The target was a GntR family transcriptional regulator from Eubacteriales.

Target sequence: MIQINYRDSRPIYEQIKDGIRKLIVQGIMESNEKLPSVRELATSLTINPNTIQRAYRELEAEGYVYTVKGKGCFVAGIPEENSARKSELLKQVADISEELKFMGTKKEDIFAVIDKVWNSK

Starting nanobody, numbered sequentially along the chain: QVQLQESGGGLVQAGGSLRLSCAASGSTSGIARMGWYRQAPGKEREQVAGIIFDAFITYADSVKGRFTISRDNDTVYLQMNSLKPEDTAVYYCAARVPRTPGQRGPTDYWGQGTQVTVSS

Backbone model:
Amino acid sequence: MIQINYRDSRPIYEQIKDGIRKLIVQGIMESNEKLPSVRELATSLTINPNTIQRAYRELEAEGYVYTVKGKGCFVAGIPEENSARKSELLKQVADISEELKFMGTKKEDIFAVIDKVWNSK
Amino acid sequence: QVQLQESGGGLVQAGGSLRLSCAASGSTSGIARMGWYRQAPGKEREQVAGIIFDAFITYADSVKGRFTISRDNDTVYLQMNSLKPEDTAVYYCAARVPRTPGQRGPTDYWGQGTQVTVSS
């Protein structure tokens, strides 16, 4: 779901990235499906086209979309196992876990959060 | 489970208009995407339009500017203007429930289809 919250601490381009990435990961959008043009999405969300362009460029760098000149931007799918994106995400899990450990969080509480993700539909 | 019921198909002359409706019932809270597909005789089923939740809209290039998809809760509509004989097909409503982590893919539900025939 792509909803822009102007009161959110995250930059707007990051909210767009997260929304599109979720659509791809959840299979809502199919591989090779065309995304809206930068202009179309900017109009739909009432935001600057440059913000959309940045989001699309960064999603492409992460392996979630690809660009065909003269044709537009398309879903690439979920990056392959052991991709740079997967490795980056695992590093973030480690960093978050270390901060939680410093704060005194029990390992079991972290496991419970992970279990909810694996057990959710 | 999700059940989909299309309506609004029929026979129309070229240049005319039709409005298709599709109502979803059952376990509809998980539906993230609804859309319209069509299949002409001897051809593969193709996407016509899709709407993710109620705002993120995609169209096939062949219908852009002529067709408009909209969604009101669990009902999706397709307004078809400036119809051409090439638009003749069975039109299917589809709903997609997202995959969860660890699942192979999303779950798709399909209606029975409604015939649209555009005479020249």
């Amino acid at each position: 779901m792509i909803q822009i919250n102007y009161r959110d601490s995250r930059p707007i381009y990051e909210q767009i990235k997260d929304g599109i990435r979720k659509l791809i990961v959840q299979g809502i959008m199919e591989s090779n499906e065309k995304l809206p043009s930068v202009r179309e999405l900017a109009t739909s969300l009432t935001i600057n086209p440059n913000t959309i362009q940045r989001a699309y460029r960064e999603l492409e760098a992460e392996g979630y979309v690809y660009t065909v000149k003269g044709k537009g931007c398309f879903v690439a799918g979920i990056p392959e196992e052991n991709s740079a994106r997967k490795s980056e995400l695992l590093k973030q899990v480690a960093d978050i876990s270390e901060e939680l450990k410093f704060m005194g969080t029990k390992k079991e509480d972290i496991f419970a959060v992970i279990d909810k993700v694996w057990n959710s539909k | 489970q999700v059940q989909l019921q299309e309506s609004g198909g029929g026979l129309v002359q070229a240049g005319g208009s039709l409005r298709l409706s599709c109502a979803a019932s059952g376990s509809t809270s998980g539906i993230a995407r609804m859309g319209w597909y069509r299949q002409a005789p001897g051809k593969e089923r193709e996407q016509v339009a899709g709407i993710i939740f109620d705002a993120f809209i995609t169209y096939a290039d062949s219908v852009k500017g002529r067709f408009t998809i909209s969604r009101d809760n669990d009902t999706v509509y397709l307004q078809m203007n400036s119809l051409k004989p090439e638009d003749t097909a069975v039109y299917y409503c589809a709903a997609r429930v997202p995959r969860t982590p660890g699942q192979r893919g999303p779950t798709d539900y399909w209606g029975q289809g409604t015939q649209v025939t555009v005479s020249s």

All structures and binding outcomes described here were predicted computationally, and none was measured.

## Round 1: Phe53 and Pro98

The binder's Phe53, in CDR2, was changed to Leu, and Pro98, in CDR3, to Ala. Phe53 had rested against the target's Met1, and Pro98 against its Gln26 and Ile28. The double mutant was predicted to bind about as well as the starting design, which remained the best design so far. Both replacements kept the same partners, suggesting that smaller nonpolar side chains could do these jobs.

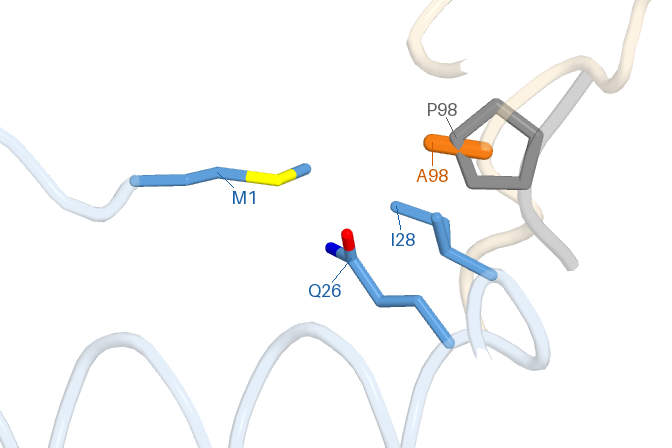
Pro98 to Ala, with the old side chain in gray, the new one in orange and the target's Met1, Gln26 and Ile28 in blue. Only one of the repeated predictions is pictured each time, with dashes for its possible hydrogen bonds; only those that persist from model to model count as bonds in the text.

## Round 2: Thr58

Thr58, in CDR2, grazed the target's Glu33 and Lys34 and was changed to His. The modeled complex suggested little change in binding, and the edit was dropped. His58 found no lasting partner, although the binder's Phe56 picked up the target's Leu23. There was probably little to lose in so light a contact.

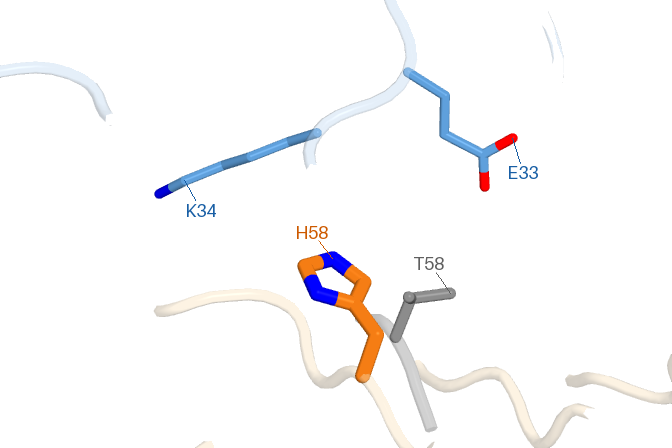
Thr58 to His, shown with the target's Glu33 and Lys34.

## Round 3: Arg33 and Thr100

Arg33 went to Lys and Thr100 to Gln. Arg33, in CDR1, lay against the target's Ile28, hydrogen bonded to its backbone and formed a salt bridge with the target's Glu33. Thr100, in CDR3, had no regular partner.

Relative to the best design so far, the predicted interaction was neither clearly stronger nor weaker, and neither edit was kept. Lys33 lost the hydrogen bond but retained the packing and salt bridge, so a long, positive side chain may have been enough. Gln100 brushed the target's Lys121, and the binder's Asp61 paired with the target's Lys34.

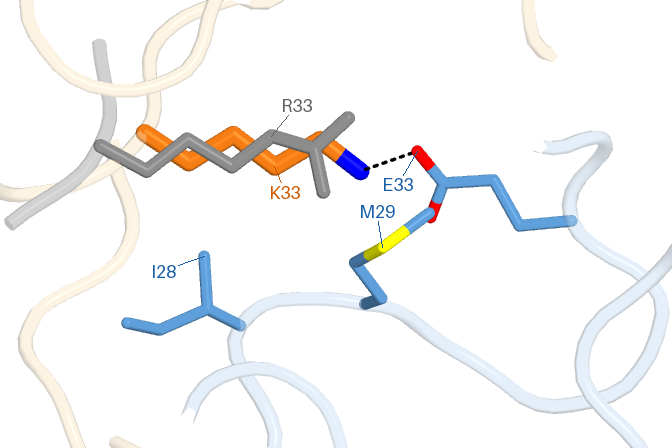
Arg33 to Lys, shown with the target's Ile28, Met29 and Glu33.

## Round 4: Arg33 and Arg96

Arg33 was changed to Tyr and Arg96 to Gly. Like Arg33, CDR3's Arg96 touched the target's Ile28. It also hydrogen bonded to the target backbone at Gly27 and Ile28, and lay against the target's Glu30 in a salt bridge.

With these edits, recognition was expected to deteriorate, and they were discarded. The binder could not be placed reliably. Removing both positive charges from beside the target's glutamates was a plausible cause, though the blame could not be divided.

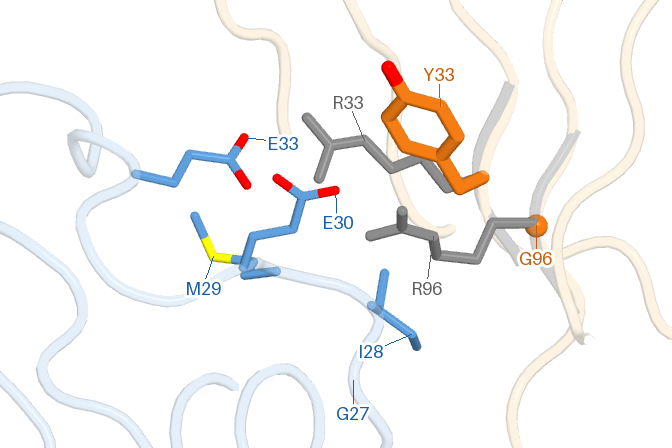
Arg96 to Gly and Arg33 to Tyr, laid onto the earlier pose beside the target's Gly27, Ile28, Glu30 and Glu33.

## Round 5: Arg96 and Pro101

Arg96, with its hold on the target's Gly27, Ile28 and Glu30, became Asn. Pro101, a CDR3 residue with no consistent contact, became Arg. This mutant was predicted to bind less tightly than the best design so far and was set aside. Again the pose was uncertain. Asn can donate hydrogen bonds but lacks arginine's reach and charge, which may explain the loss, although Arg101 could also have contributed.

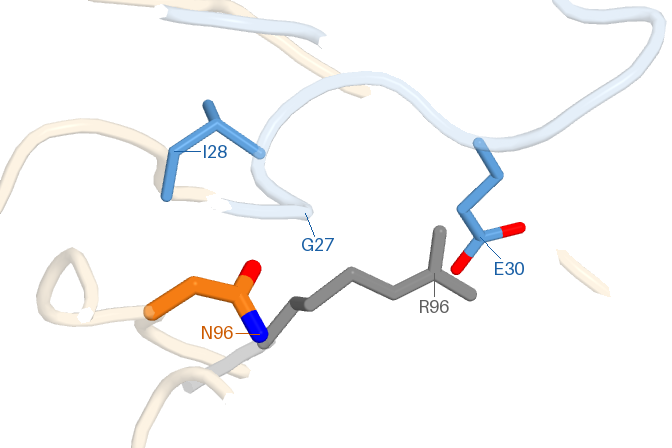
Arg96 to Asn, shown with the target's Gly27, Ile28 and Glu30.

## Round 6: Thr100

Thr100, which had no steady hold on the target, was changed to Val. The model suggested that binding stayed about the same, so Thr remained. Val100 found no partner either, which probably explains the indifference. The salt bridge between the binder's Asp61 and the target's Lys34 reappeared without evident benefit.

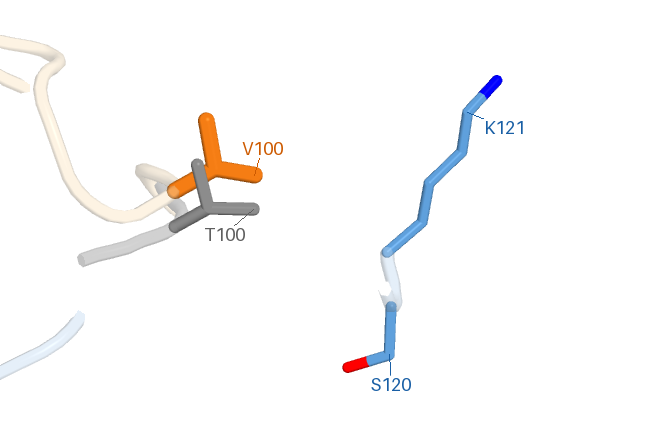
Thr100 to Val, shown with the target's Ser120 and Lys121.

## Round 7: Arg33 and Ile57

Arg33, the partner of the target's Ile28 and Glu33, went to Leu. Ile57, in CDR2, lightly touched the target's Pro36 and went to Phe. The pair made the predicted interaction weaker and was rejected. No dependable pose emerged. Leu, like Tyr before it, could not form the salt bridge that Lys had preserved, hinting that position 33 needed a positive charge. The bulk of Phe57 remained another possible cause.

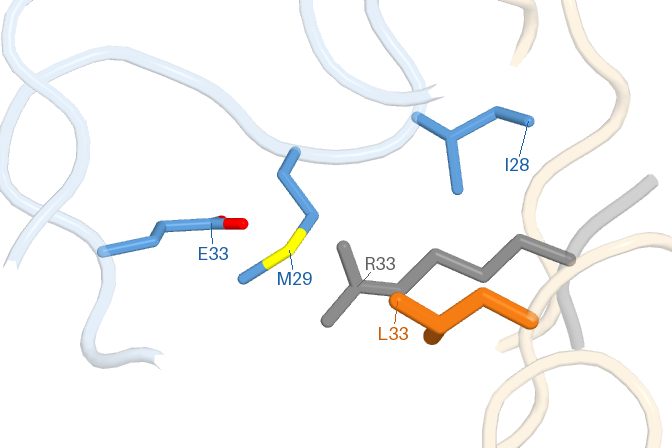
Arg33 to Leu, shown with the target's Ile28, Met29 and Glu33.

## Round 8: Pro98 and Pro101

Pro98, which sat against the target's Gln26 and Ile28, became Thr, and the unengaged Pro101 became Val. Recognition was expected to continue much as before, and both prolines stayed.

Thr98 only skimmed Ile28, Val101 made no stable contact, and the binder's Arg99 lost its backbone hydrogen bond to the target's Gln26. Meanwhile, the binder's Thr58 and Asp61 engaged the target's Pro36 and Lys34, respectively. The gains and losses may have canceled.

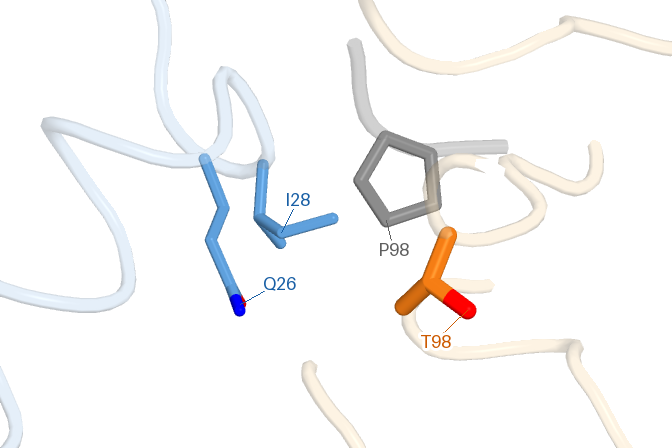
Pro98 to Thr, shown with the target's Gln26 and Ile28.

## Round 9: Ile52

Ile52, in CDR2, was changed to Tyr. It had nestled against a hydrophobic patch formed by the target's Leu23, Ile28 and Met29. The mutant was predicted to bind more tightly and became the best design so far.

Tyr52 kept Ile28 and Met29 and added a hydrogen bond to the target's Glu33. The binder's Phe56 took over the contact with Leu23, its Asp54 formed a backbone hydrogen bond with the target's Ile2, and its Phe53 eased away from the target's Met1. Tyrosine seemed to suit a greasy patch with an acidic rim, offering a ring to one and a hydroxyl to the other.

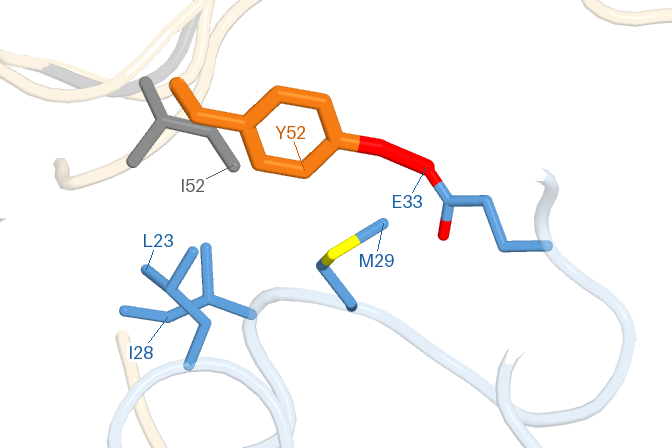
Ile52 to Tyr, shown with the target's Leu23, Ile28, Met29 and Glu33.

## Round 10: Arg33 and Tyr52

Arg33 went to Lys and Tyr52 back to Ile. Both had touched the target's Ile28 and Glu33, and Tyr52 also its Met29. The modeled complex suggested looser binding, so the Tyr52 design stood.

Lys33 kept only the salt bridge. Ile52 resumed its original packing, and the hydrogen bond to Glu33 vanished, along with the gains at the binder's Asp54 and Phe56. Since Lys33 had been tolerated in round 3, losing the tyrosine was the likelier cause.

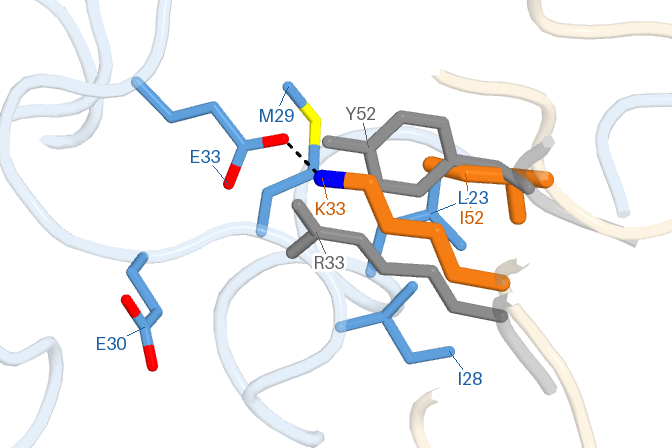
Tyr52 to Ile and Arg33 to Lys, shown with the target's Leu23, Ile28, Met29, Glu30 and Glu33.

## Round 11: Tyr52 and Pro98

Tyr52, which spanned the target's Ile28, Met29 and Glu33, became Arg. Pro98, beside the target's Gln26 and Ile28, became Ile. Relative to the best design so far, the predicted interaction was far weaker, and both edits were dropped. The binder had no convincing placement. Position 98 had already accepted other residues, so suspicion fell mainly on putting a charge against the hydrophobic patch.

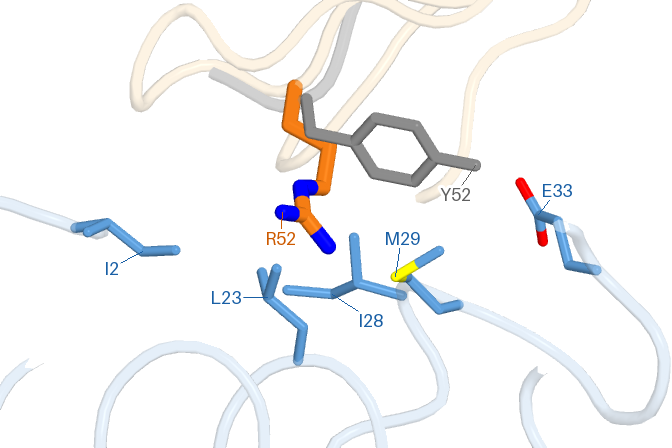
Tyr52 to Arg, laid onto the earlier pose beside the target's Leu23, Ile28, Met29 and Glu33.

## Round 12: Tyr52 and Asp54

Tyr52 was changed to Trp and its CDR2 neighbor Asp54 to Met. Tyr52 had held the target's Ile28, Met29 and Glu33, while Asp54 bonded backbone to backbone with the target's Ile2. Recognition was expected to deteriorate sharply, and the pair was discarded. The pose was again unreliable. Trp may have been too bulky and lacked tyrosine's hydroxyl, or Met54 may have disturbed the loop.

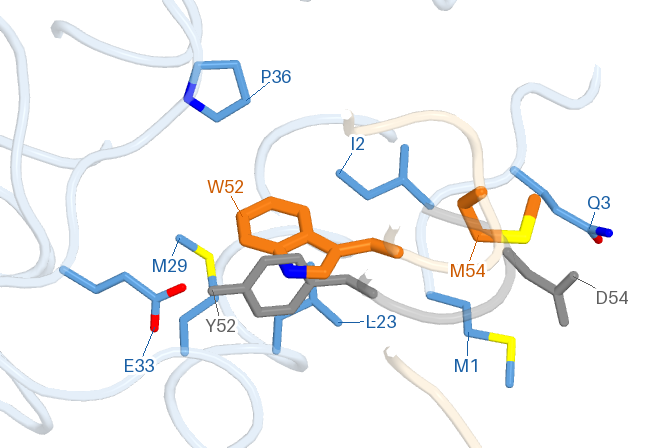
Tyr52 to Trp and Asp54 to Met, shown with target residues including Ile2, Leu23, Met29 and Glu33.

## Round 13: Ala32

Ala32, in CDR1, sat against the target's Ile28 and was changed to Leu. The mutant was predicted to bind less tightly than the best design so far, so Ala stayed. Leu32 still touched Ile28, and the contacts alone did not explain the decline. Space may have been limited, with several binder residues gathered around that isoleucine.

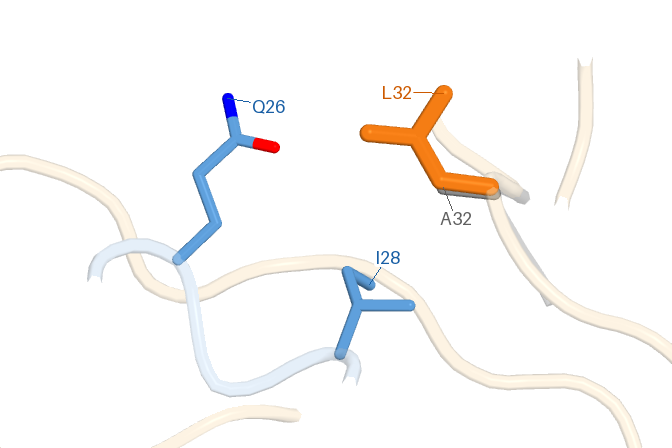
Ala32 to Leu, shown with the target's Gln26 and Ile28.

## Round 14: Ile57 and Thr100

Ile57 went to Leu and Thr100 to Val. Ile57 had grazed the target's Pro36, and in this design Thr100 leaned on the target's Lys121. The model suggested essentially unchanged binding, and neither edit was adopted. Leu57 kept the light touch, while Val100 let go of Lys121. Both contacts appeared to be peripheral.

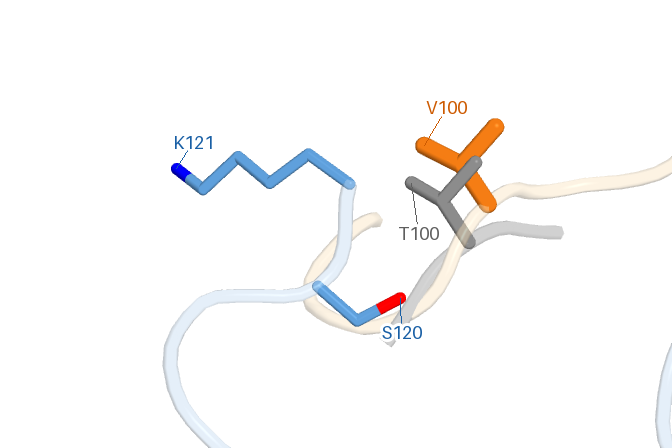
Thr100 to Val, shown with the target's Ser120 and Lys121.

## Round 15: Ala32 and Gly102

Ala32, next to the target's Ile28, became Ser. Gly102, in CDR3 and without a regular partner, became Val. These edits made the predicted interaction weaker and were left behind. Ser32 still met Ile28 and Val102 stayed unengaged, so the contacts offered no clear cause. A hydroxyl may have suited the nonpolar spot poorly, or the loop may have needed glycine's flexibility.

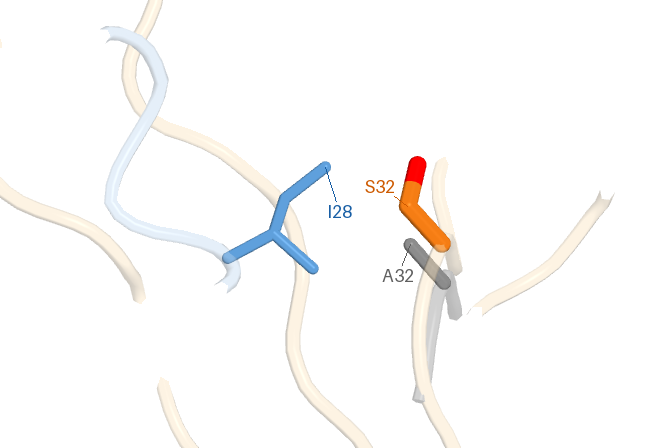
Ala32 to Ser, shown with the target's Ile28.

## Round 16: Arg33 and Pro106

Arg33, still engaging the target's Ile28 and Glu33, went to Lys. Pro106, in CDR3, rested on the target's Gly27 and went to Thr. With both edits, recognition was expected to improve, and this became the best design so far.

Lys33 kept just its salt bridge, and Thr106 stayed on Gly27. Elsewhere, the binder's Arg104 reached the target's Val25 and Ile78, and its Asp54 gained a backbone hydrogen bond with the target's Met1. The binder's Arg96 lost its bond to Gly27, and its Arg99 released the target's Gln26. Replacing the rigid proline may have let CDR3 resettle, but Thr106 was never tested alone.

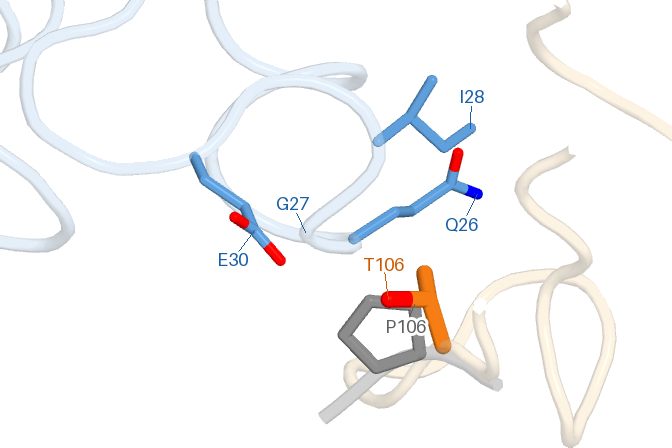
Pro106 to Thr, shown with the target's Gln26, Gly27, Ile28 and Glu30.

## Round 17: Pro98

Pro98, now resting only on the target's Ile28, was changed to Phe. The mutant was predicted to bind about as well as the best design so far and was not kept. Phe98 covered the target's Gln26 as well as Ile28, and the binder's Ala55 met the target's Leu23. The binder's Thr106 swapped packing on the target's Gly27 for a hydrogen bond to its backbone, while Arg104 left the target's Val25. It looked like an even trade.

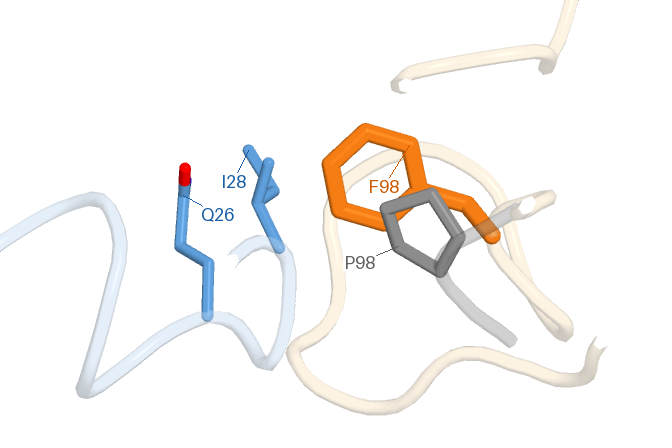
Pro98 to Phe, shown with the target's Gln26 and Ile28.

## Round 18: Phe53 and Pro98

Phe53, by now only brushing the target's Met1, went to Ser, and Pro98, against the target's Ile28, again went to Phe. The modeled complex suggested tighter binding, and both edits were kept.

The binder shifted its pose. Ser53 hydrogen bonded to the backbone of the target's Ile2, and Phe98 settled on the target's Lys22. The binder's Lys33 regained the target's Ile28 and formed a salt bridge with its Glu30, which also accepted a hydrogen bond from the binder's Tyr37. The binder's Asp54 lost its backbone bonds, and Arg96 no longer lay against Glu30, though their salt bridge survived.

Because Phe98 alone had changed little, Ser53 seemed to make the difference, at least in its company. A small polar residue may have suited the exposed target backbone better than an underused ring.

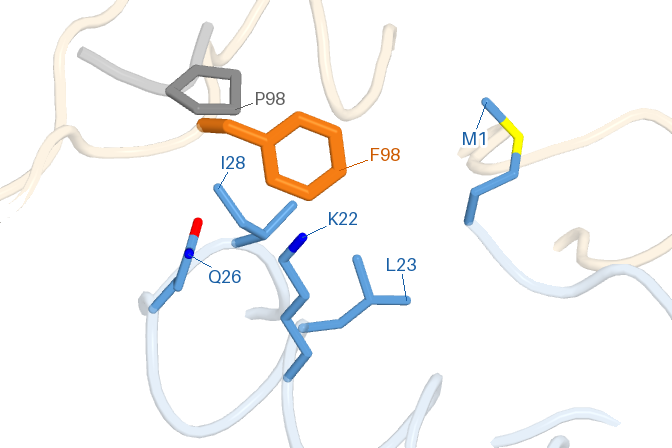
Pro98 to Phe, with the old binder laid onto the new pose beside the target's Lys22, Leu23, Gln26 and Ile28.

## What the predictions favor

The best design overall came from round 18 and carried Arg33 to Lys, Ile52 to Tyr, Phe53 to Ser, Pro98 to Phe and Pro106 to Thr. It had a confidently modeled interface and was predicted to bind far better than the starting nanobody.

Final sequence: QVQLQESGGGLVQAGGSLRLSCAASGSTSGIAKMGWYRQAPGKEREQVAGIYSDAFITYADSVKGRFTISRDNDTVYLQMNSLKPEDTAVYYCAARVFRTPGQRGTTDYWGQGTQVTVSS

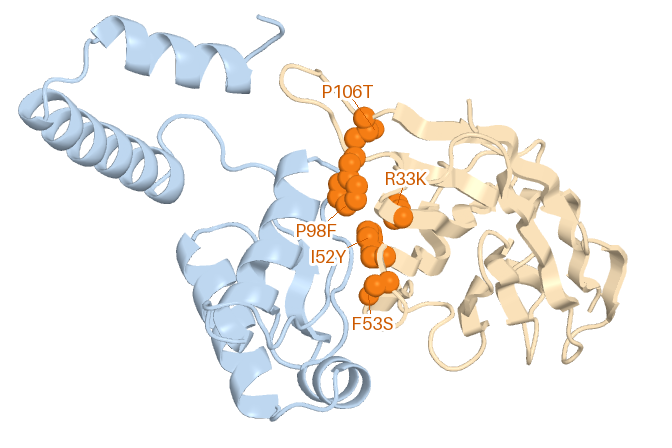
The whole final complex, with the target in pale blue, the binder in pale orange and the side chains that differ from the start as orange spheres.

The predictions favored covering the target's hydrophobic patch at Leu23, Ile28 and Met29 while pairing with the neighboring Glu30 and Glu33. Tyr at binder position 52 did both and gave the clearest gain from a single edit. The binder's Phe56, never varied, extended the nonpolar contact to the target's Ile2, Ile20, Pro36 and Leu41.

They also favored long, positive side chains at binder positions 33 (Lys or Arg) and 96 (Arg), able to reach the glutamates and the target backbone around Ile28. Small, nonpolar Ala fared best at position 32. Ser53 with Phe98, and Thr106 with Lys33, were favored as pairs, while binder positions 98 and 100 otherwise tolerated variety.

The predictions argued against enlarging Ala32 and, less directly because other edits came along, against making it polar, removing the charge at 33 or 96, or putting Arg or Trp in place of Tyr52.